# Fitting a nanobody to RraB

The target is RraB, a ribonuclease E inhibitor from Sphingomonas: MPNQPNTPIDEARFEAEWEQDQELLAQLAANGDVATIARTVDVSFIGREQALEVLAEAAEDLGFEFGQFVPDEDAEEEGQWRLDLDIVQTIEPEAVKALTRKCLEIEATYSGVEYDGWGCMATTGAND

The starting binder is a nanobody (VHH): QVQLQESGGGLVQAGGSLRLSCAASGSISGASASGWYRQAPGKEREFVAAIYYNGRTDYADSVKGRFTISRDNAKNTVYLQMNSLKPEDTAVYYCAVYFPGYRGKDYWGQGTQVTVSS

Folding the sequences together gives this model.
Amino acid sequence: MPNQPNTPIDEARFEAEWEQDQELLAQLAANGDVATIARTVDVSFIGREQALEVLAEAAEDLGFEFGQFVPDEDAEEEGQWRLDLDIVQTIEPEAVKALTRKCLEIEATYSGVEYDGWGCMATTGAND
Amino acid sequence: QVQLQESGGGLVQAGGSLRLSCAASGSISGASASGWYRQAPGKEREFVAAIYYNGRTDYADSVKGRFTISRDNAKNTVYLQMNSLKPEDTAVYYCAVYFPGYRGKDYWGQGTQVTVSS
Repeated sequence: MPNQPNTPIDEARFEAEWEQDQELLAQLAANGDVATIARTVDVSFIGREQALEVLAEAAEDLGFEFGQFVPDEDAEEEGQWRLDLDIVQTIEPEAVKALTRKCLEIEATYSGVEYDGWGCMATTGAND
Repeated sequence: QVQLQESGGGLVQAGGSLRLSCAASGSISGASASGWYRQAPGKEREFVAAIYYNGRTDYADSVKGRFTISRDNAKNTVYLQMNSLKPEDTAVYYCAVYFPGYRGKDYWGQGTQVTVSS
């Protein structure tokens, strides 16, 4: 089993994701986030249950921890599920770009799996 | 859209305990994380604690061992048990809930005052 995805990604898709990532980074900063502090970051994938089960089984080898695996109640299509995976990292721009590339490589490698973004709670600095 | 309302704040002597509650107007069972932040006068907002969907928790170093976060999905409520309170814990405490994916949003409560006297 591969420990890292190795399928080339669509660079136009990466640029579109990076634009959305920058919007999220700006929102987190407005809420007081300090990007250099490591925190739990989740990544979300959608697809049919069987396709996501394959990814869920590989998640630890890919460097993630299991978060949740539930029906996607907001989906218009029947049979859609969501798999959320966790990783502890910073959200500095290069770390986010690397995470986004990794998730798009996963999308390209695992049939029937679509990357649906990342997120985290705002992680502030200590007050003293 | 979810609305959050904190309760359980108040005045307490140092060494005392308080339990904060955060009631949500809608289901929080699909949230990626729920948590608490605090802001003291003249200071920046500070992370206090979070609980994730899978039950893992994170705490600020300043509160580890004294504060415990928990969640009751049946009541759509997040709790913060605060023990061994110190004057430096005095702040307005805010509840926050985060939903995952591209439609994910941060929801914030209006805050509840906690005052710890010596």

The site spans target strands carrying T40, D42, S44, Q68, D84, D86 and D116, helices carrying E17, Q20 and N31, and a loop running from C120 toward the chain's end. The nanobody meets this acidic surface with its three binding loops (CDR1, CDR2 and CDR3) and part of its framework. Numbering is sequential along each chain and follows no antibody scheme.

All structures and outcomes here are computed predictions rather than measurements. Each round mutates the parent, the best design so far, and is compared with it.

## The three loops and their target partners

Problem 1. Is binding gained or reduced with G35F in CDR1 and R56K in CDR2?

Solution. Greatly reduced, in the prediction, so the parent stays. Binder G35 only grazes target M121, while binder R56 hydrogen-bonds to target T40. The double mutant cannot be placed reliably on the target. Phenylalanine may crowd M121, or lysine may fail to replace arginine's bond, but the two effects cannot be separated.

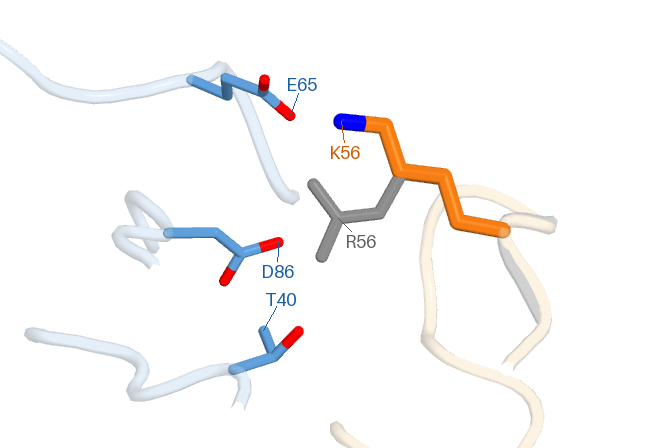
R56K laid onto the parent's pose, with the old side chain gray, the new one orange and target T40, E65 and D86 blue. Here and below, any dashes link polar atoms that lie close in one sampled model; a bond that most other predictions lack is treated as absent in the text.

Problem 2. How does P100Y in CDR3 alter recognition of the target?

Solution. Predicted recognition worsens sharply, and proline stays. Binder P100 rests against target D84, whereas the tyrosine variant finds no dependable pose. Proline's compact, rigid ring may both fit the space and shape the loop.

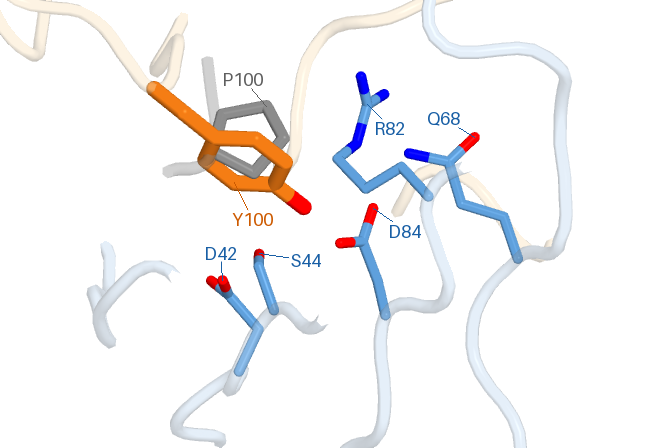
P100Y laid onto the parent's pose, near target D42, S44, Q68, R82 and D84.

Problem 3. Would Y53L in CDR2 compromise the binder's hold?

Solution. Yes, the modelled hold weakens, so tyrosine stays. Both side chains pack against target Q68, but binder E46 loses its contact with target N127 elsewhere. A flat ring with a hydroxyl may suit this polar patch better than leucine does.

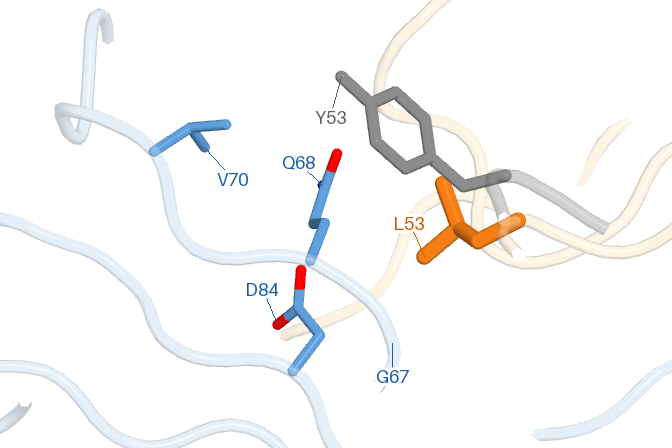
Y53L beside target G67, Q68, V70 and D84.

Problem 4. Would the CDR1 variant A33V bind more weakly than the parent, or more strongly?

Solution. More weakly, by prediction, and it is dropped. Valine keeps alanine's contact with target M121, while binder E46 loses target N127. The extra methyl groups may nudge the binder out of its seat.

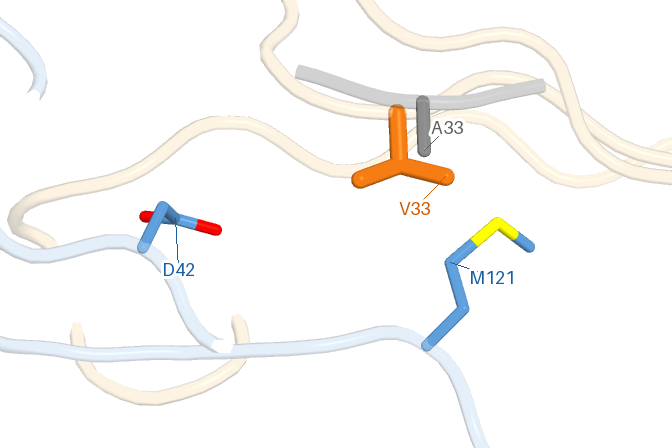
A33V beside target D42 and M121.

Problem 5. Suppose you are deciding whether to order the CDR1 variant S34D. Does it bind better or worse than the parent?

Solution. Neither; predicted binding is about the same, and the parent stays. Binder S34 only brushes target M121, and aspartate finds no lasting partner. Binder S29 and the backbone of A31 gain hydrogen bonds to target E73 and Q68, while binder Y37 and E46 lose packing against target T124 and N127. These changes may cancel.

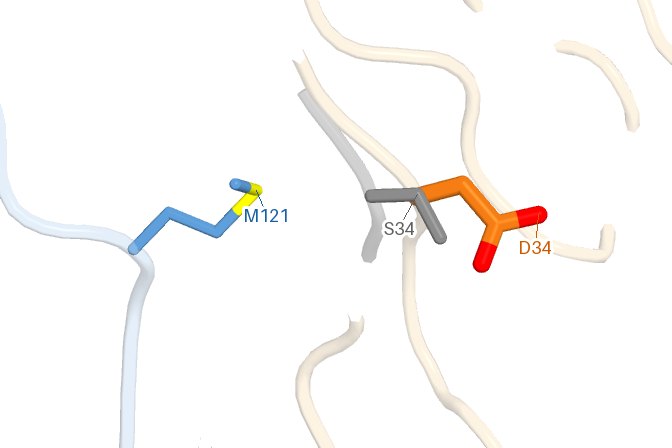
S34D near target M121.

Problem 6. After A33I in CDR1, does binding go down?

Solution. Yes, predicted binding falls steeply, so alanine stays. Its contact with target M121 gives way to a complex with no trustworthy arrangement. Isoleucine is larger than valine and does more harm, suggesting that room here is limited.

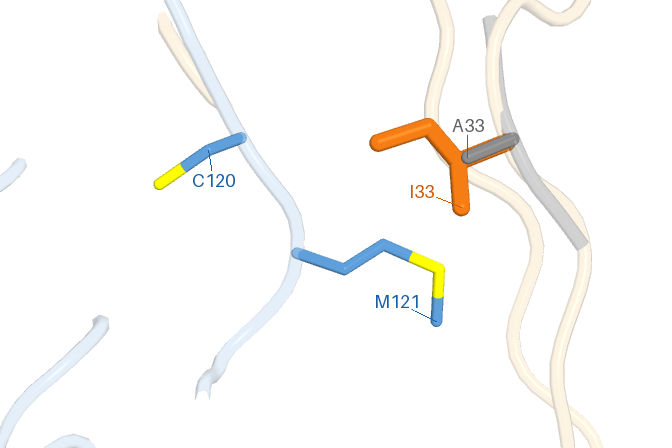
A33I near target C120 and M121.

Problem 7. Is binding gained or reduced with A33P in CDR1 and R103E in CDR3?

Solution. Much reduced, as modelled, and neither is kept. In the parent, binder A33 meets target M121 and binder R103 skims target D74; the variant has no reliable pose. Proline could distort CDR1 and glutamate could repel D74, but neither can be singled out.

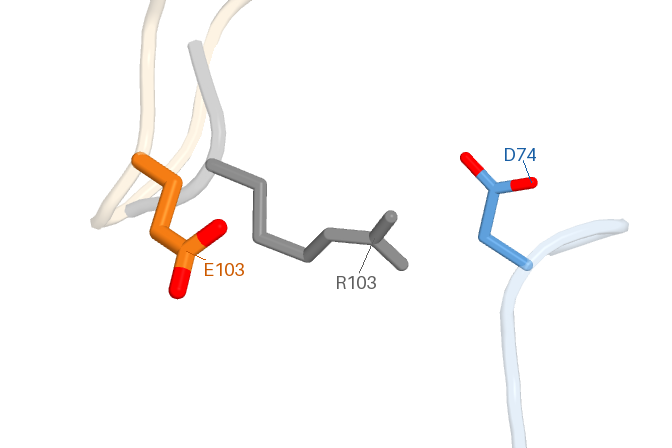
R103E near target D74.

Problem 8. How does G101D in CDR3 alter recognition?

Solution. Computed recognition becomes far worse, and glycine stays. Binder G101 lightly touches target S44 and D116, and with aspartate the binder's placement becomes uncertain. A side chain may not fit this turn, and a negative charge near D116 could add to the trouble.

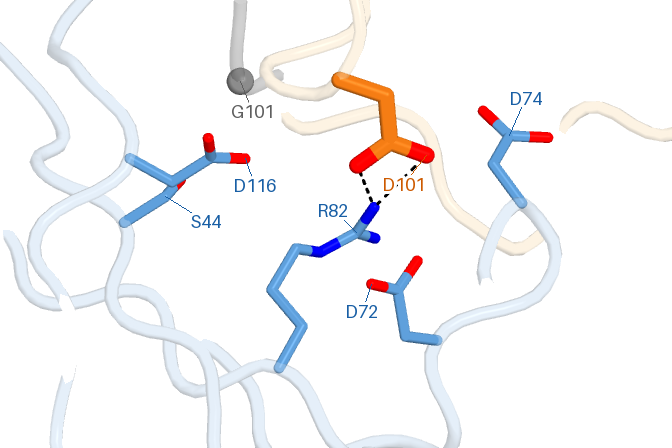
G101D among target S44, D72, D74, R82 and D116.

## Around target D42, S44 and M121

Problem 9. After Y98N in CDR3, does binding go down?

Solution. No, predicted binding goes up, and this variant becomes the parent. Binder Y98 hydrogen-bonds to the target G119 backbone and packs against G119 and C120. Asparagine only grazes those residues and target D42 and M121, but binder Y53 gains packing against target D86. Removing the large ring may let the rest of the interface settle more comfortably.

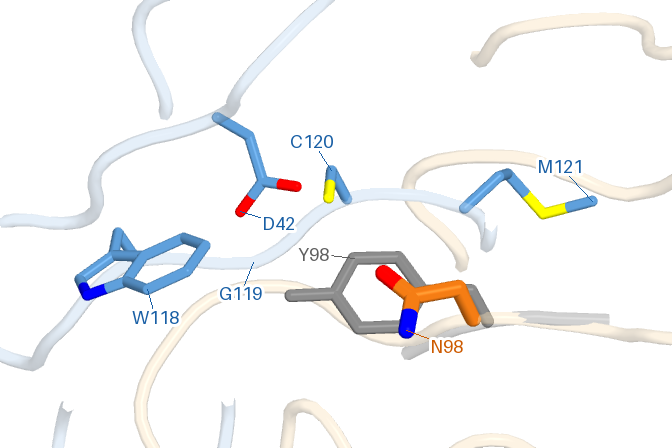
Y98N beside target D42, W118, G119, C120 and M121.

Problem 10. Would S32Y in CDR1 compromise the hold?

Solution. Yes, severely in the prediction, so serine stays. Binder S32 hydrogen-bonds to target D42, while the variant has no convincing pose. Tyrosine also offers a hydroxyl, but its ring probably carries that group too far out and takes up too much room.

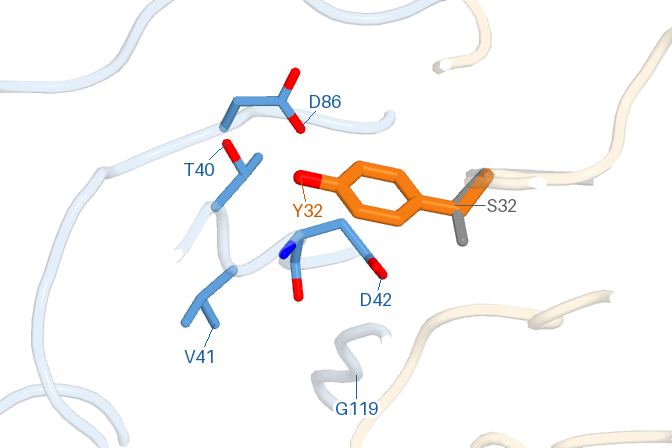
S32Y laid onto the parent's pose, near target T40, V41, D42, D86 and G119.

Problem 11. Would the CDR3 variant G101L bind more weakly or more strongly?

Solution. Far more weakly, by prediction, and it is dropped. In the current parent, the backbone of binder G101 hydrogen-bonds to target D42 and S44. With leucine, no dependable arrangement emerges. Since leucine is uncharged, size or backbone shape looks like the problem it shares with aspartate.

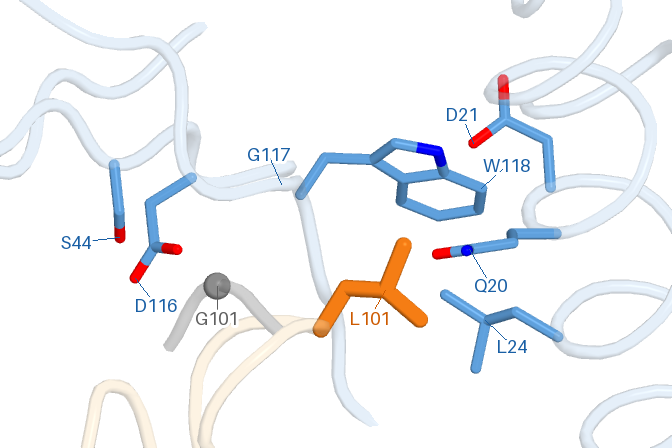
G101L among target Q20, L24, S44, D116 and W118.

Problem 12. If you order the G101S variant, should you expect better or worse binding?

Solution. Expect much worse; glycine stays. The backbone bonds to target D42 and S44 vanish, and serine merely brushes target D74, R82 and D116. Binder Y102 trades its bonds with target E17 and D116 for one with D74, while binder R103 pairs with target E17 and binder G104 bonds to the target W118 backbone. Even a small side chain seems to rearrange the loop unfavorably.

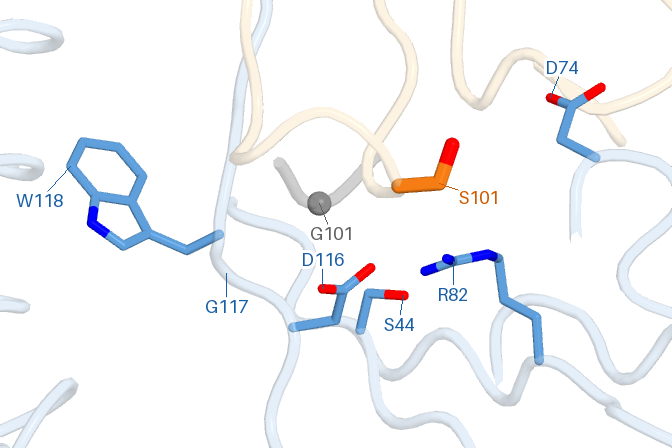
G101S among target S44, D74, R82, D116 and W118.

Problem 13. Is binding gained or reduced with A33D in CDR1?

Solution. Greatly reduced, as computed, so alanine stays. Aspartate still meets target M121 but sits near the negative charge of target D42. The pose shifts: binder Y53 loses target D86, and binder Y102 loses its bond to target E17 and its packing against D116. Repulsion probably compounds the crowding inferred for other replacements here.

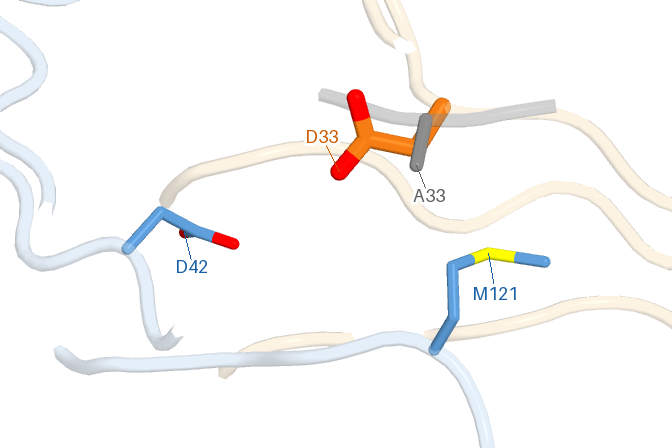
A33D beside target D42 and M121.

## The target's helices and the edges of the site

Problem 14. How do G30S in CDR1 and Y102R in CDR3 alter recognition?

Solution. Predicted recognition improves, and both join Y98N in the parent. Binder residue 30 keeps its backbone bond to target Q68. At binder position 102, arginine replaces tyrosine's hydrogen bond to target E17 with a salt bridge. It gives up packing against target E17, Q20 and G117 but keeps the packing and backbone bond with D116. A positive charge plausibly suits this acidic patch, although neither mutation is tested alone.

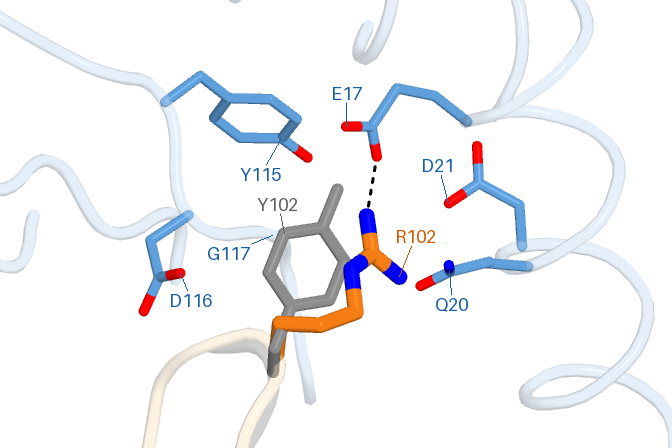
Y102R among target E17, Q20, D21, Y115, D116 and G117.

Problem 15. After Y52H in CDR2, does binding go down?

Solution. Yes, modelled binding drops, so tyrosine stays. Binder Y52 makes only a glancing contact with target T40 in this parent, and histidine holds none steadily. Elsewhere, binder R103 loses a salt bridge with target D72 but also moves away from positively charged target R82. These contacts do not clearly explain the result.

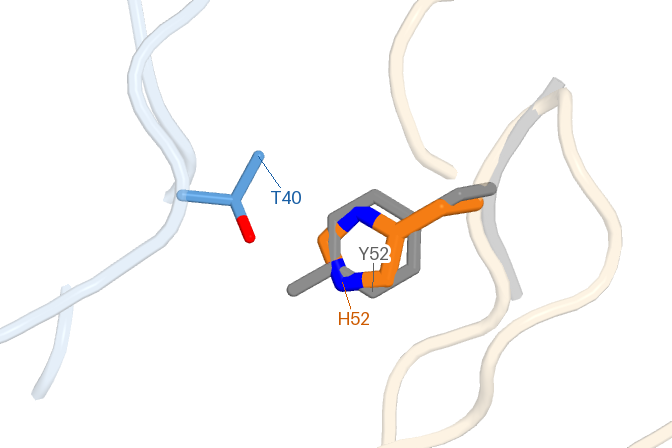
Y52H near target T40.

Problem 16. Would G101Q and R103Y, both in CDR3, compromise the hold?

Solution. Yes, the predicted hold is far weaker, and neither is kept. Binder residue 101 loses its backbone bond to target S44. Binder R103 has salt bridges with target D72 and D74, whereas tyrosine bonds to target E17 and lies against Q20 and G117. The result fits a need for glycine at 101, though the lost salt bridges may also matter.

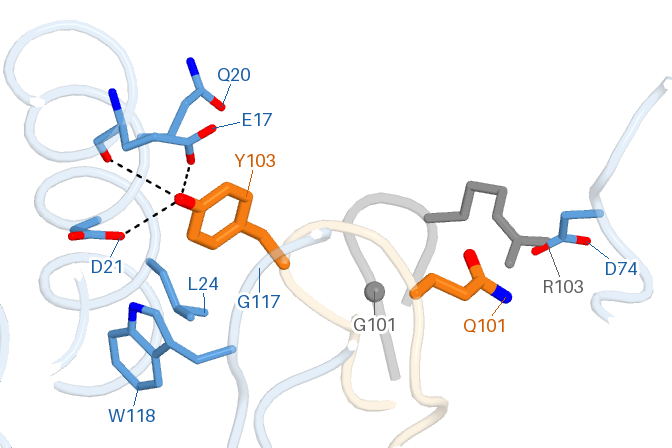
G101Q and R103Y, with the parent laid onto the new pose, near target E17, Q20, D74 and G117.

Problem 17. Would the CDR3 variant D106T bind more weakly or more strongly?

Solution. More strongly, by prediction, and it becomes the parent. Binder D106 grazes target L28, N31, C120 and A122, while threonine brushes only C120. Binder R102 gains a further backbone hydrogen bond to target D116. Removing a charge beside mostly nonpolar residues, on an acidic target, may help CDR3 settle.

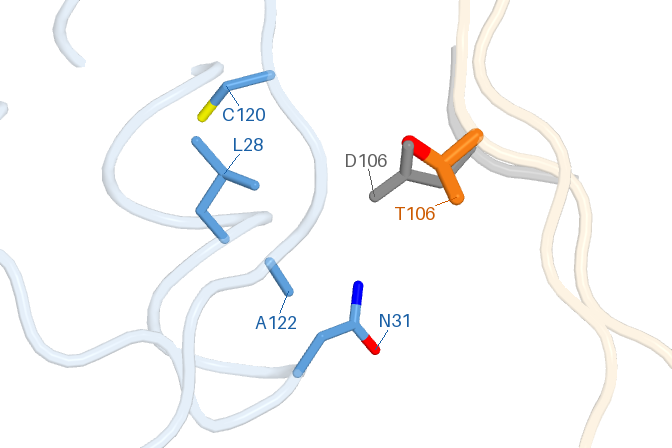
D106T near target L28, N31, C120 and A122.

## The whole interface

The best design carries G30S, Y98N, Y102R and D106T and is predicted to bind far better than the start, with a confidently modelled interface.

Its sequence is: QVQLQESGGGLVQAGGSLRLSCAASGSISSASASGWYRQAPGKEREFVAAIYYNGRTDYADSVKGRFTISRDNAKNTVYLQMNSLKPEDTAVYYCAVNFPGRRGKTYWGQGTQVTVSS

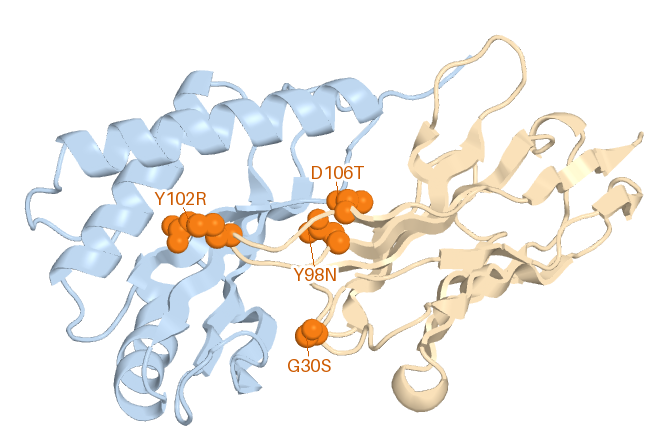
The final complex, with the target pale blue, the binder pale orange and side chains that differ from the start as orange spheres.

What does RraB want from a binder? At the center, the predictions favor small residues: S32 to bond with target D42, A33 against target M121, P100 against target D84, and G101 to bring the backbone up to target S44.

Around that core, they favor tyrosine at binder position 53, which finally packs against target G67, Q68 and D84 and bonds to D86, and tyrosine over histidine at 52. Arginine at 102, favored together with S30, forms salt bridges with target E17 and D116 despite lying near target R13. Modest, neutral polar side chains suit binder positions 98 and 106.

Binder R56 bonds to target T40, framework Y37, K43, E44, E46 and F47 hold the target's M121–D128 stretch, and binder W108 rests on target N31, though no round isolates their contributions.

The predictions argue against added bulk at binder positions 32, 33 and 100, a negative charge beside target D42, and any of the side chains tried in place of binder G101.